Our target is the ATP synthase epsilon chain from Aliarcobacter butzleri: MDTIKLSIVTPNGEIFNDDVKTVTLPGKEGEFGVLPGHSSLVSSLTVGVIVIEKVDSTEAVAINWGHVKVDEKSVDVLADGAIALTAGKDSEIAKNIEAAKELVNSVKDSNISVAAVEAKINSFA

We started from this nanobody: EVQLVESGGGLVQPGGSLRLSCAASGGSISRSFIGWFRQAPGKEREFVAAIKMDNGLAAYADSVKGRFTISADNSKNTAYLQMNSLKPEDTAVYYCAKLGRGGPNDWGQGTLVTVSS

Every structure and outcome here was predicted by computer, and none was checked by experiment.

The first candidate carried R101N, and it underperformed the starting design in silico. Arg101, in the binder's CDR3 loop, had formed a salt bridge with the target's Glu14. Asparagine is shorter and uncharged, and it only grazed that glutamate, so the loss of reach, charge or both was the likely cost. The starting sequence remained our working design.

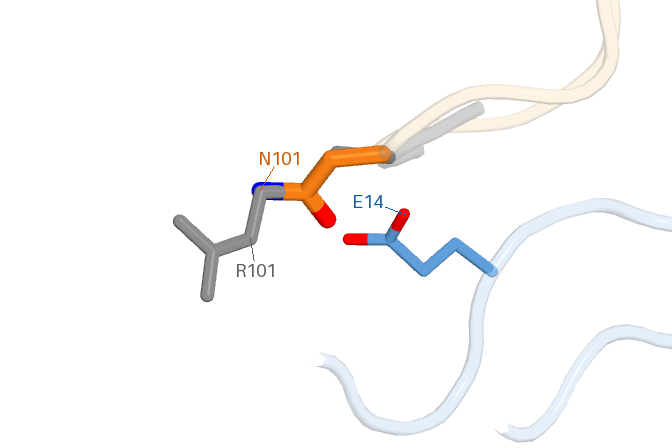
R101N beside the target's Glu14, with the old side chain in gray, the new one in orange and the target in blue. The close-ups each come from a single predicted structure, whose polar contacts are dashed; the text counts only contacts that most of the models share.

Next came F33S+L99F, which was predicted to bind far worse. Phe33 in CDR1 had rested against the target's Val9, Asp76 and Leu78, and Leu99 in CDR3 against its Val9 and Pro11. The candidate could not be placed reliably, so its contacts were unknown. Serine may have left a hollow, or phenylalanine may have crowded its neighbors, but the two effects could not be separated.

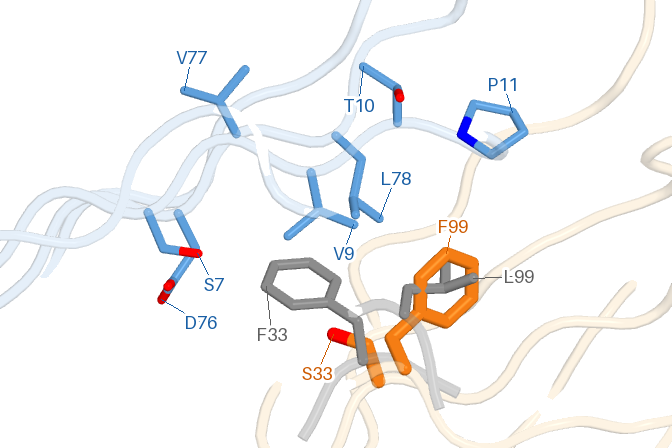
F33S+L99F near the target's Val9, Pro11, Asp76 and Leu78.

K52P+G100S underperformed by a wide margin in silico. Lys52 in CDR2 had made a salt bridge with the target's Asp76, while Gly100 in CDR3 had hydrogen-bonded, backbone to backbone, with the target's Glu14. No trustworthy complex emerged. Proline removes the charge and restricts the backbone, and serine disfavors some shapes open to glycine, so either could have been responsible.

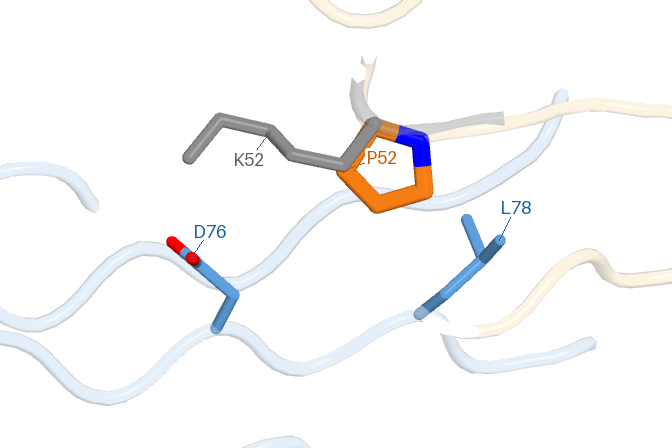
K52P laid onto the working design's pose, near the target's Asp76 and Leu78.

With F33R alone, predicted binding was much worse. The binder's aromatic ring, which had covered the target's Val9 and Leu78, gave way to a flexible, charged chain, and the binding geometry became uncertain. You might imagine arginine pairing with the target's nearby Asp76, but the result suggested that covering the nonpolar surface mattered more.

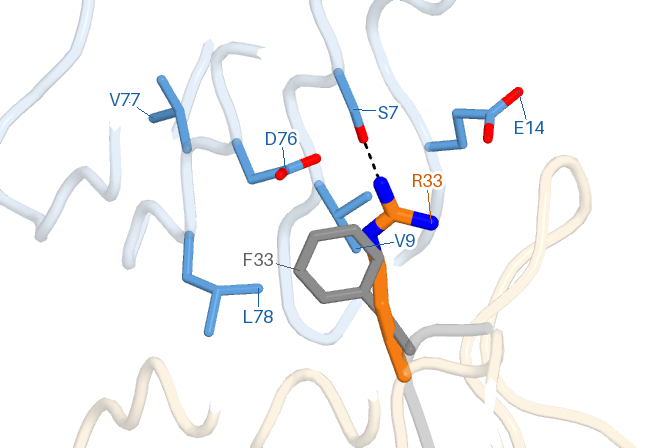
F33R among target residues including Val9, Asp76 and Leu78.

The candidate with K52M fell far behind the working design in silico. Methionine is roughly as long as lysine but neutral, so it cannot form the salt bridge with the target's Asp76. There was no dependable structure to inspect, but the comparison pointed to the positive charge as an important part of what the binder's Lys52 supplied.

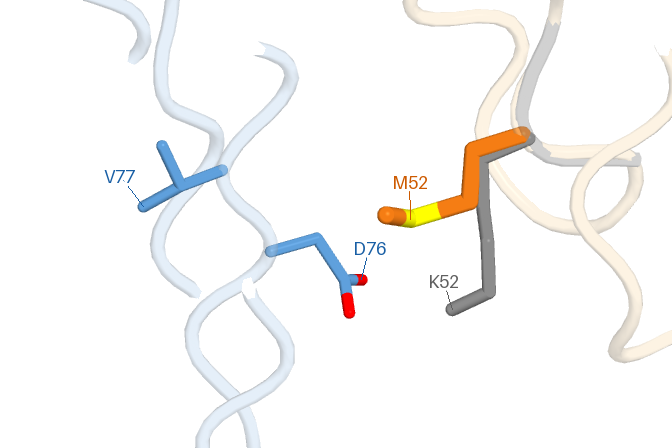
K52M superimposed on the working design's pose, beside the target's Asp76 and Val77.

N55Y, also in CDR2, was predicted to bind much worse. The binder's Asn55 had lain against the target's Lys69, made a backbone hydrogen bond to it, and hydrogen-bonded with the target's Asp76. With tyrosine, no convincing arrangement was found. A large ring probably could not reproduce the close polar fit of the small amide.

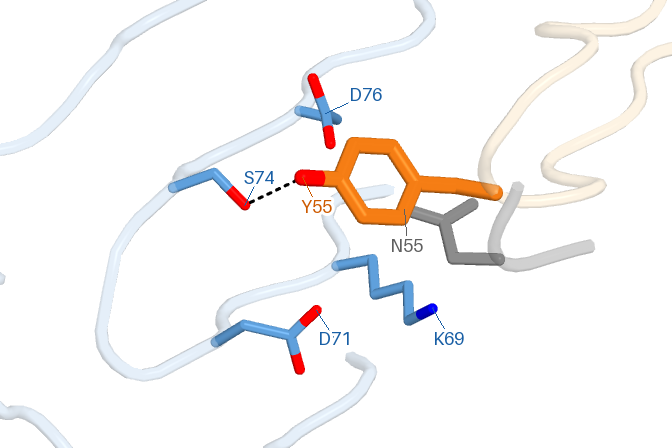
N55Y with the target's Lys69, Asp71, Ser74 and Asp76.

Then came N55D+L57D, which underperformed heavily in silico. Leu57 in CDR2 had stretched across the target's His67, Lys69, Asp76 and Leu78, close to the binder's Asn55. The new contacts could not be established. Two added carboxylates near the target's Asp76 would plausibly be repelled, and the leucine's nonpolar surface was gone as well, though neither mutation could be blamed individually.

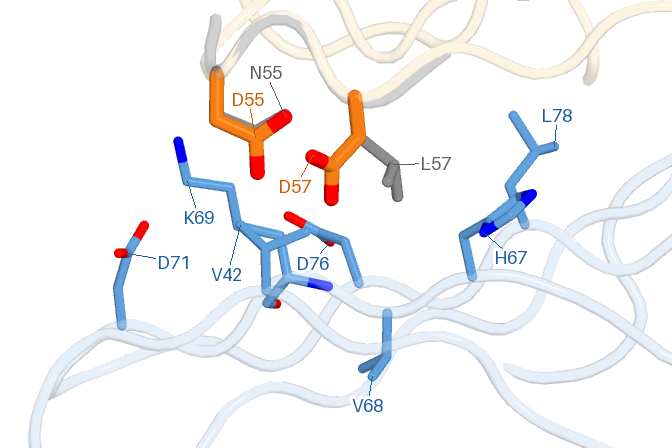
N55D+L57D laid onto the working design's pose, near the target's His67, Lys69, Asp76 and Leu78.

For N55T, the prediction was again far worse binding. Threonine is small and polar, yet it too left the binder without a well-defined position. It branches close to the backbone and has no amide, so it may have missed the hydrogen bond to the target's Asp76. Taken with the tyrosine result, this suggested a need for asparagine's particular geometry.

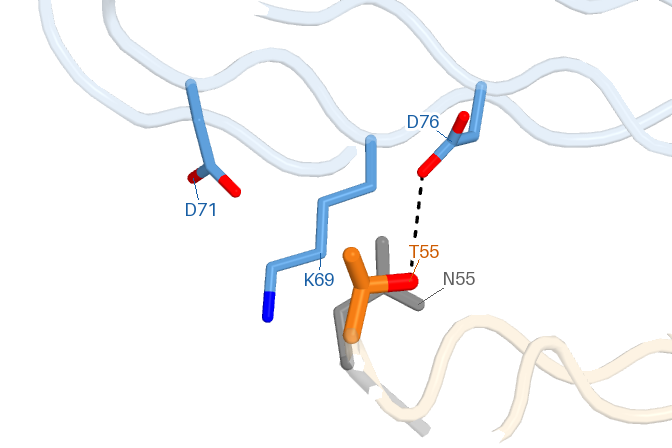
N55T next to the target's Lys69, Asp71 and Asp76.

K52S+A58V changed two CDR2 residues and substantially underperformed in silico. The binder's Ala58 had only skimmed the target's His67 and Leu78, whereas its Lys52 had held the salt bridge to Asp76. The modelled complex was too uncertain to read. Losing that charge fitted the earlier results at position 52, although the valine may have contributed.

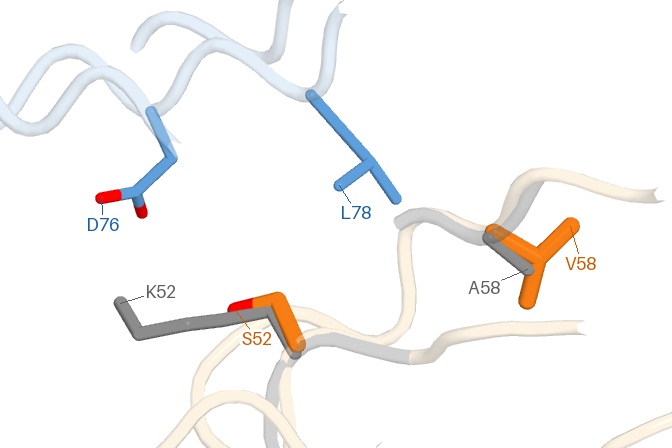
K52S+A58V overlaid on the working design's pose, with the target's Asp76 and Leu78.

The next candidate, A58G+R101K, was predicted to bind better. The binder's Gly58, like the alanine before it, hardly met the target's His67 and Leu78. Its Lys101 lay against the target's Glu14 without the salt bridge that arginine had made. These contacts did not explain the gain, and neither mutation was tested alone. Both were carried forward into the new working design.

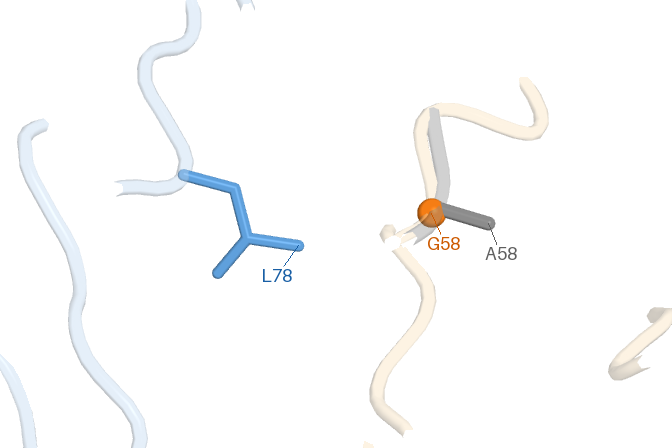
A58G beside the target's Leu78.

On that background, L57H performed far worse in silico. The binder's Leu57 had been nestled among His67, Lys69, Asp76, Val77 and Leu78, on two strands of the target. Histidine gave no reliable placement. Its flat, more polar ring was probably a poor substitute for a branched hydrocarbon that could settle between those side chains.

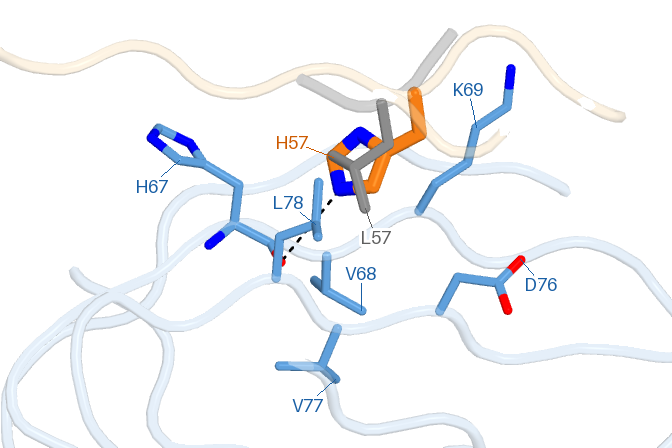
L57H among the target's His67, Lys69, Asp76, Val77 and Leu78.

F33V+G100L was also expected to bind far worse than the working design. Valine kept binder position 33 nonpolar, but offered less surface to span the target's Val9, Asp76 and Leu78. Leucine at binder position 100 might have disturbed the backbone hydrogen bond with the target's Glu14. With both changed and no credible complex, either explanation remained open.

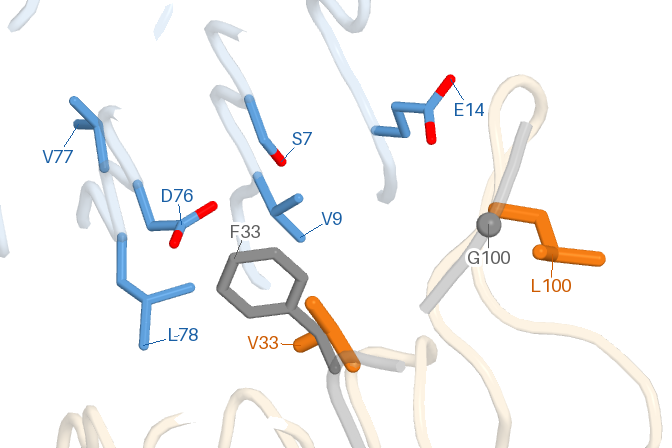
F33V+G100L near the target's Val9, Glu14, Asp76 and Leu78.

A59L, in CDR2, outperformed the working design by a large margin in silico. The binder's Ala59 had reached only the target's Leu78. Leucine kept that contact and extended to the target's Pro11 and Trp65. Proline and tryptophan rings both make good partners for an aliphatic side chain, so the gain probably came from filling unused space and burying more nonpolar surface. As a single mutation, it could be credited directly, and it joined A58G+R101K in the working design.

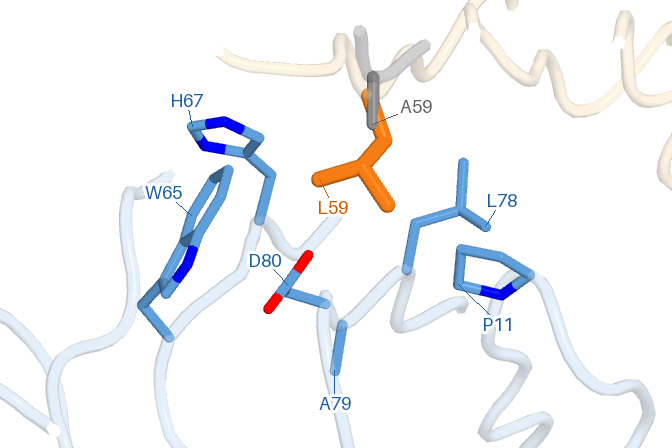
A59L with target residues including Pro11, Trp65 and Leu78.

With K101R+P104Y, computed binding became much worse. In CDR3, Lys101 had touched the target's Glu14, and Pro104 had sat against the target's Asn12. Where the replacements lay was uncertain. Arginine had been accommodated in the starting design, which cast suspicion on exchanging a compact, loop-stiffening proline for tyrosine, but this pair did not isolate that effect.

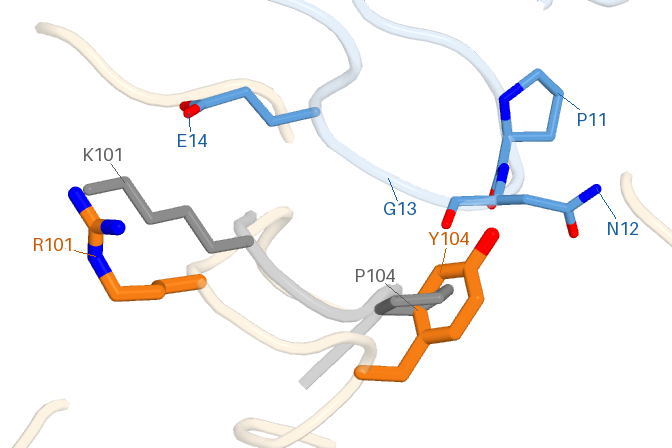
K101R+P104Y laid onto the working design's pose, alongside the target's Pro11, Asn12, Gly13 and Glu14.

The L57F candidate underperformed sharply in silico. This time we could compare the contacts. The binder's Phe57 still met the target's His67, Val68, Lys69 and Leu78, but it lost the leucine's contacts with Asp76 and Val77. Being hydrophobic was apparently not enough, and, as with histidine, a rigid ring seemed the less suitable shape for this spot.

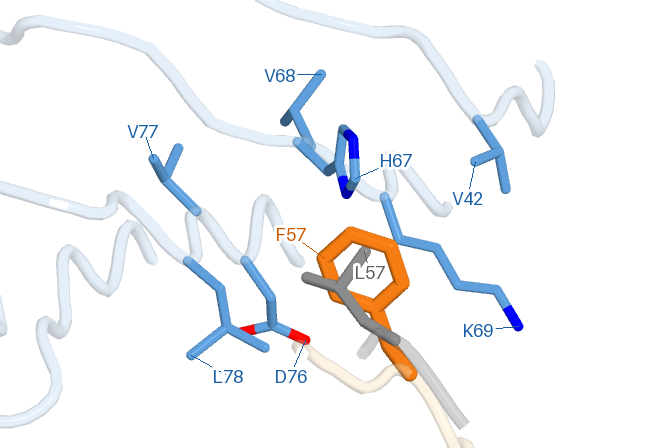
L57F with the target's His67, Val68, Lys69, Asp76, Val77 and Leu78.

G103R, in CDR3, left predicted binding about the same. The binder's Gly103 had been at the fringe of the target's Asn12 and Gly13, and arginine merely brushed Asn12. Elsewhere, the binder's Lys101 lost its contact with the target's Glu14, hinting that this contact was not essential. The mutation was not kept.

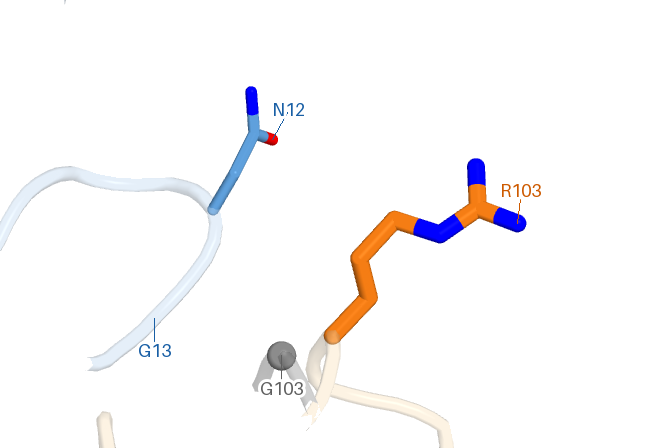
G103R near the target's Asn12 and Gly13.

L99K+K101N, a pair of CDR3 mutations, was predicted to bind far worse than the working design. The binder's Leu99 had covered the target's Val9 and Pro11, and its Lys101 had leaned on the target's Glu14. No clear binding arrangement remained. A charge against that nonpolar patch would probably be costly, but asparagine at position 101 had already underperformed alone, so both may have contributed.

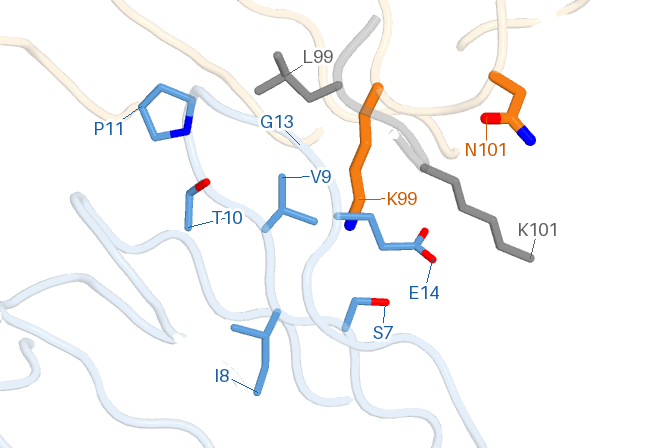
L99K+K101N laid onto the working design's pose, near the target's Val9, Pro11 and Glu14.

G58R performed on a par with the working design in silico. Arginine at this CDR2 position, like glycine, made only glancing contact with the target's His67 and Leu78. Such a large change in size with so little effect suggested that the side chain pointed away from the interface. The working design kept Gly58.

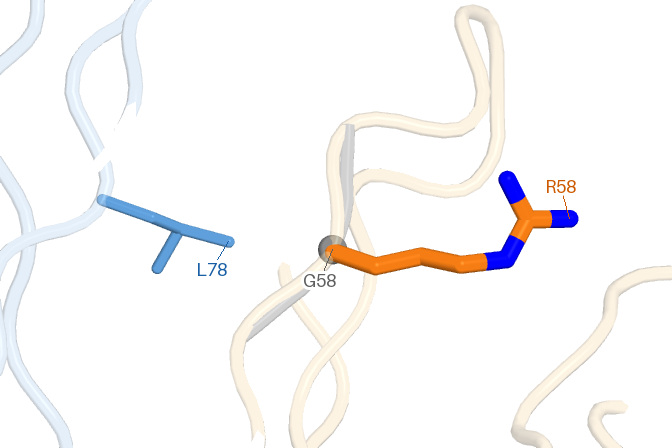
G58R beside the target's Leu78.

The best design overall therefore carried A58G+A59L+R101K. It had a confidently modelled interface and was predicted to bind far better than the starting nanobody.

Here is its sequence: EVQLVESGGGLVQPGGSLRLSCAASGGSISRSFIGWFRQAPGKEREFVAAIKMDNGLGLYADSVKGRFTISADNSKNTAYLQMNSLKPEDTAVYYCAKLGKGGPNDWGQGTLVTVSS

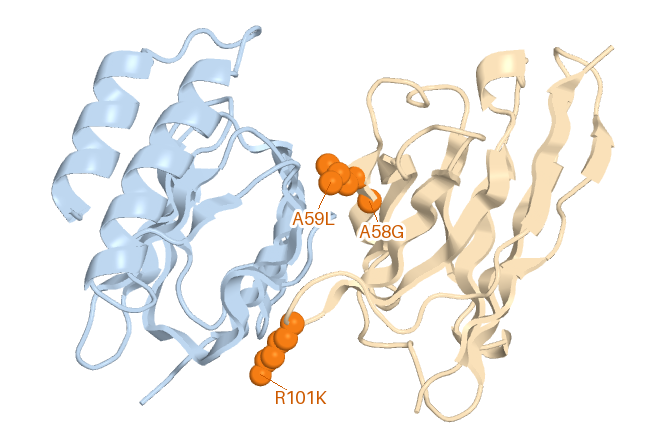
The whole final complex, with the target in pale blue, the binder in pale orange and the side chains changed by A58G+A59L+R101K as orange spheres.

So what did this target want from a binder? The predictions favored nonpolar cover over its Val9, Pro11, Trp65 and Leu78. On the binder, that meant an aromatic Phe33 and leucines at 57, 59 and 99, supported by Ala50 and the framework's Phe37 and Phe47. The clearest gain came from lengthening position 59.

Beside that patch, they favored specific polar partners: a positive Lys52 and the amide of Asn55 for the target's Asp76, and the backbone of Gly100 for the target's Glu14. Binder position 101 appeared to suit a long, positive side chain, and Pro104 stayed against the target's Asn12, while positions 58 and 103 tolerated arginine without benefit.

The predictions argued against removing the charge at binder position 52, replacing Asn55, putting a ring at 57, or bringing charge into the nonpolar patch. They favored keeping those close fits and extending a small side chain toward hydrophobic surface that was still within reach.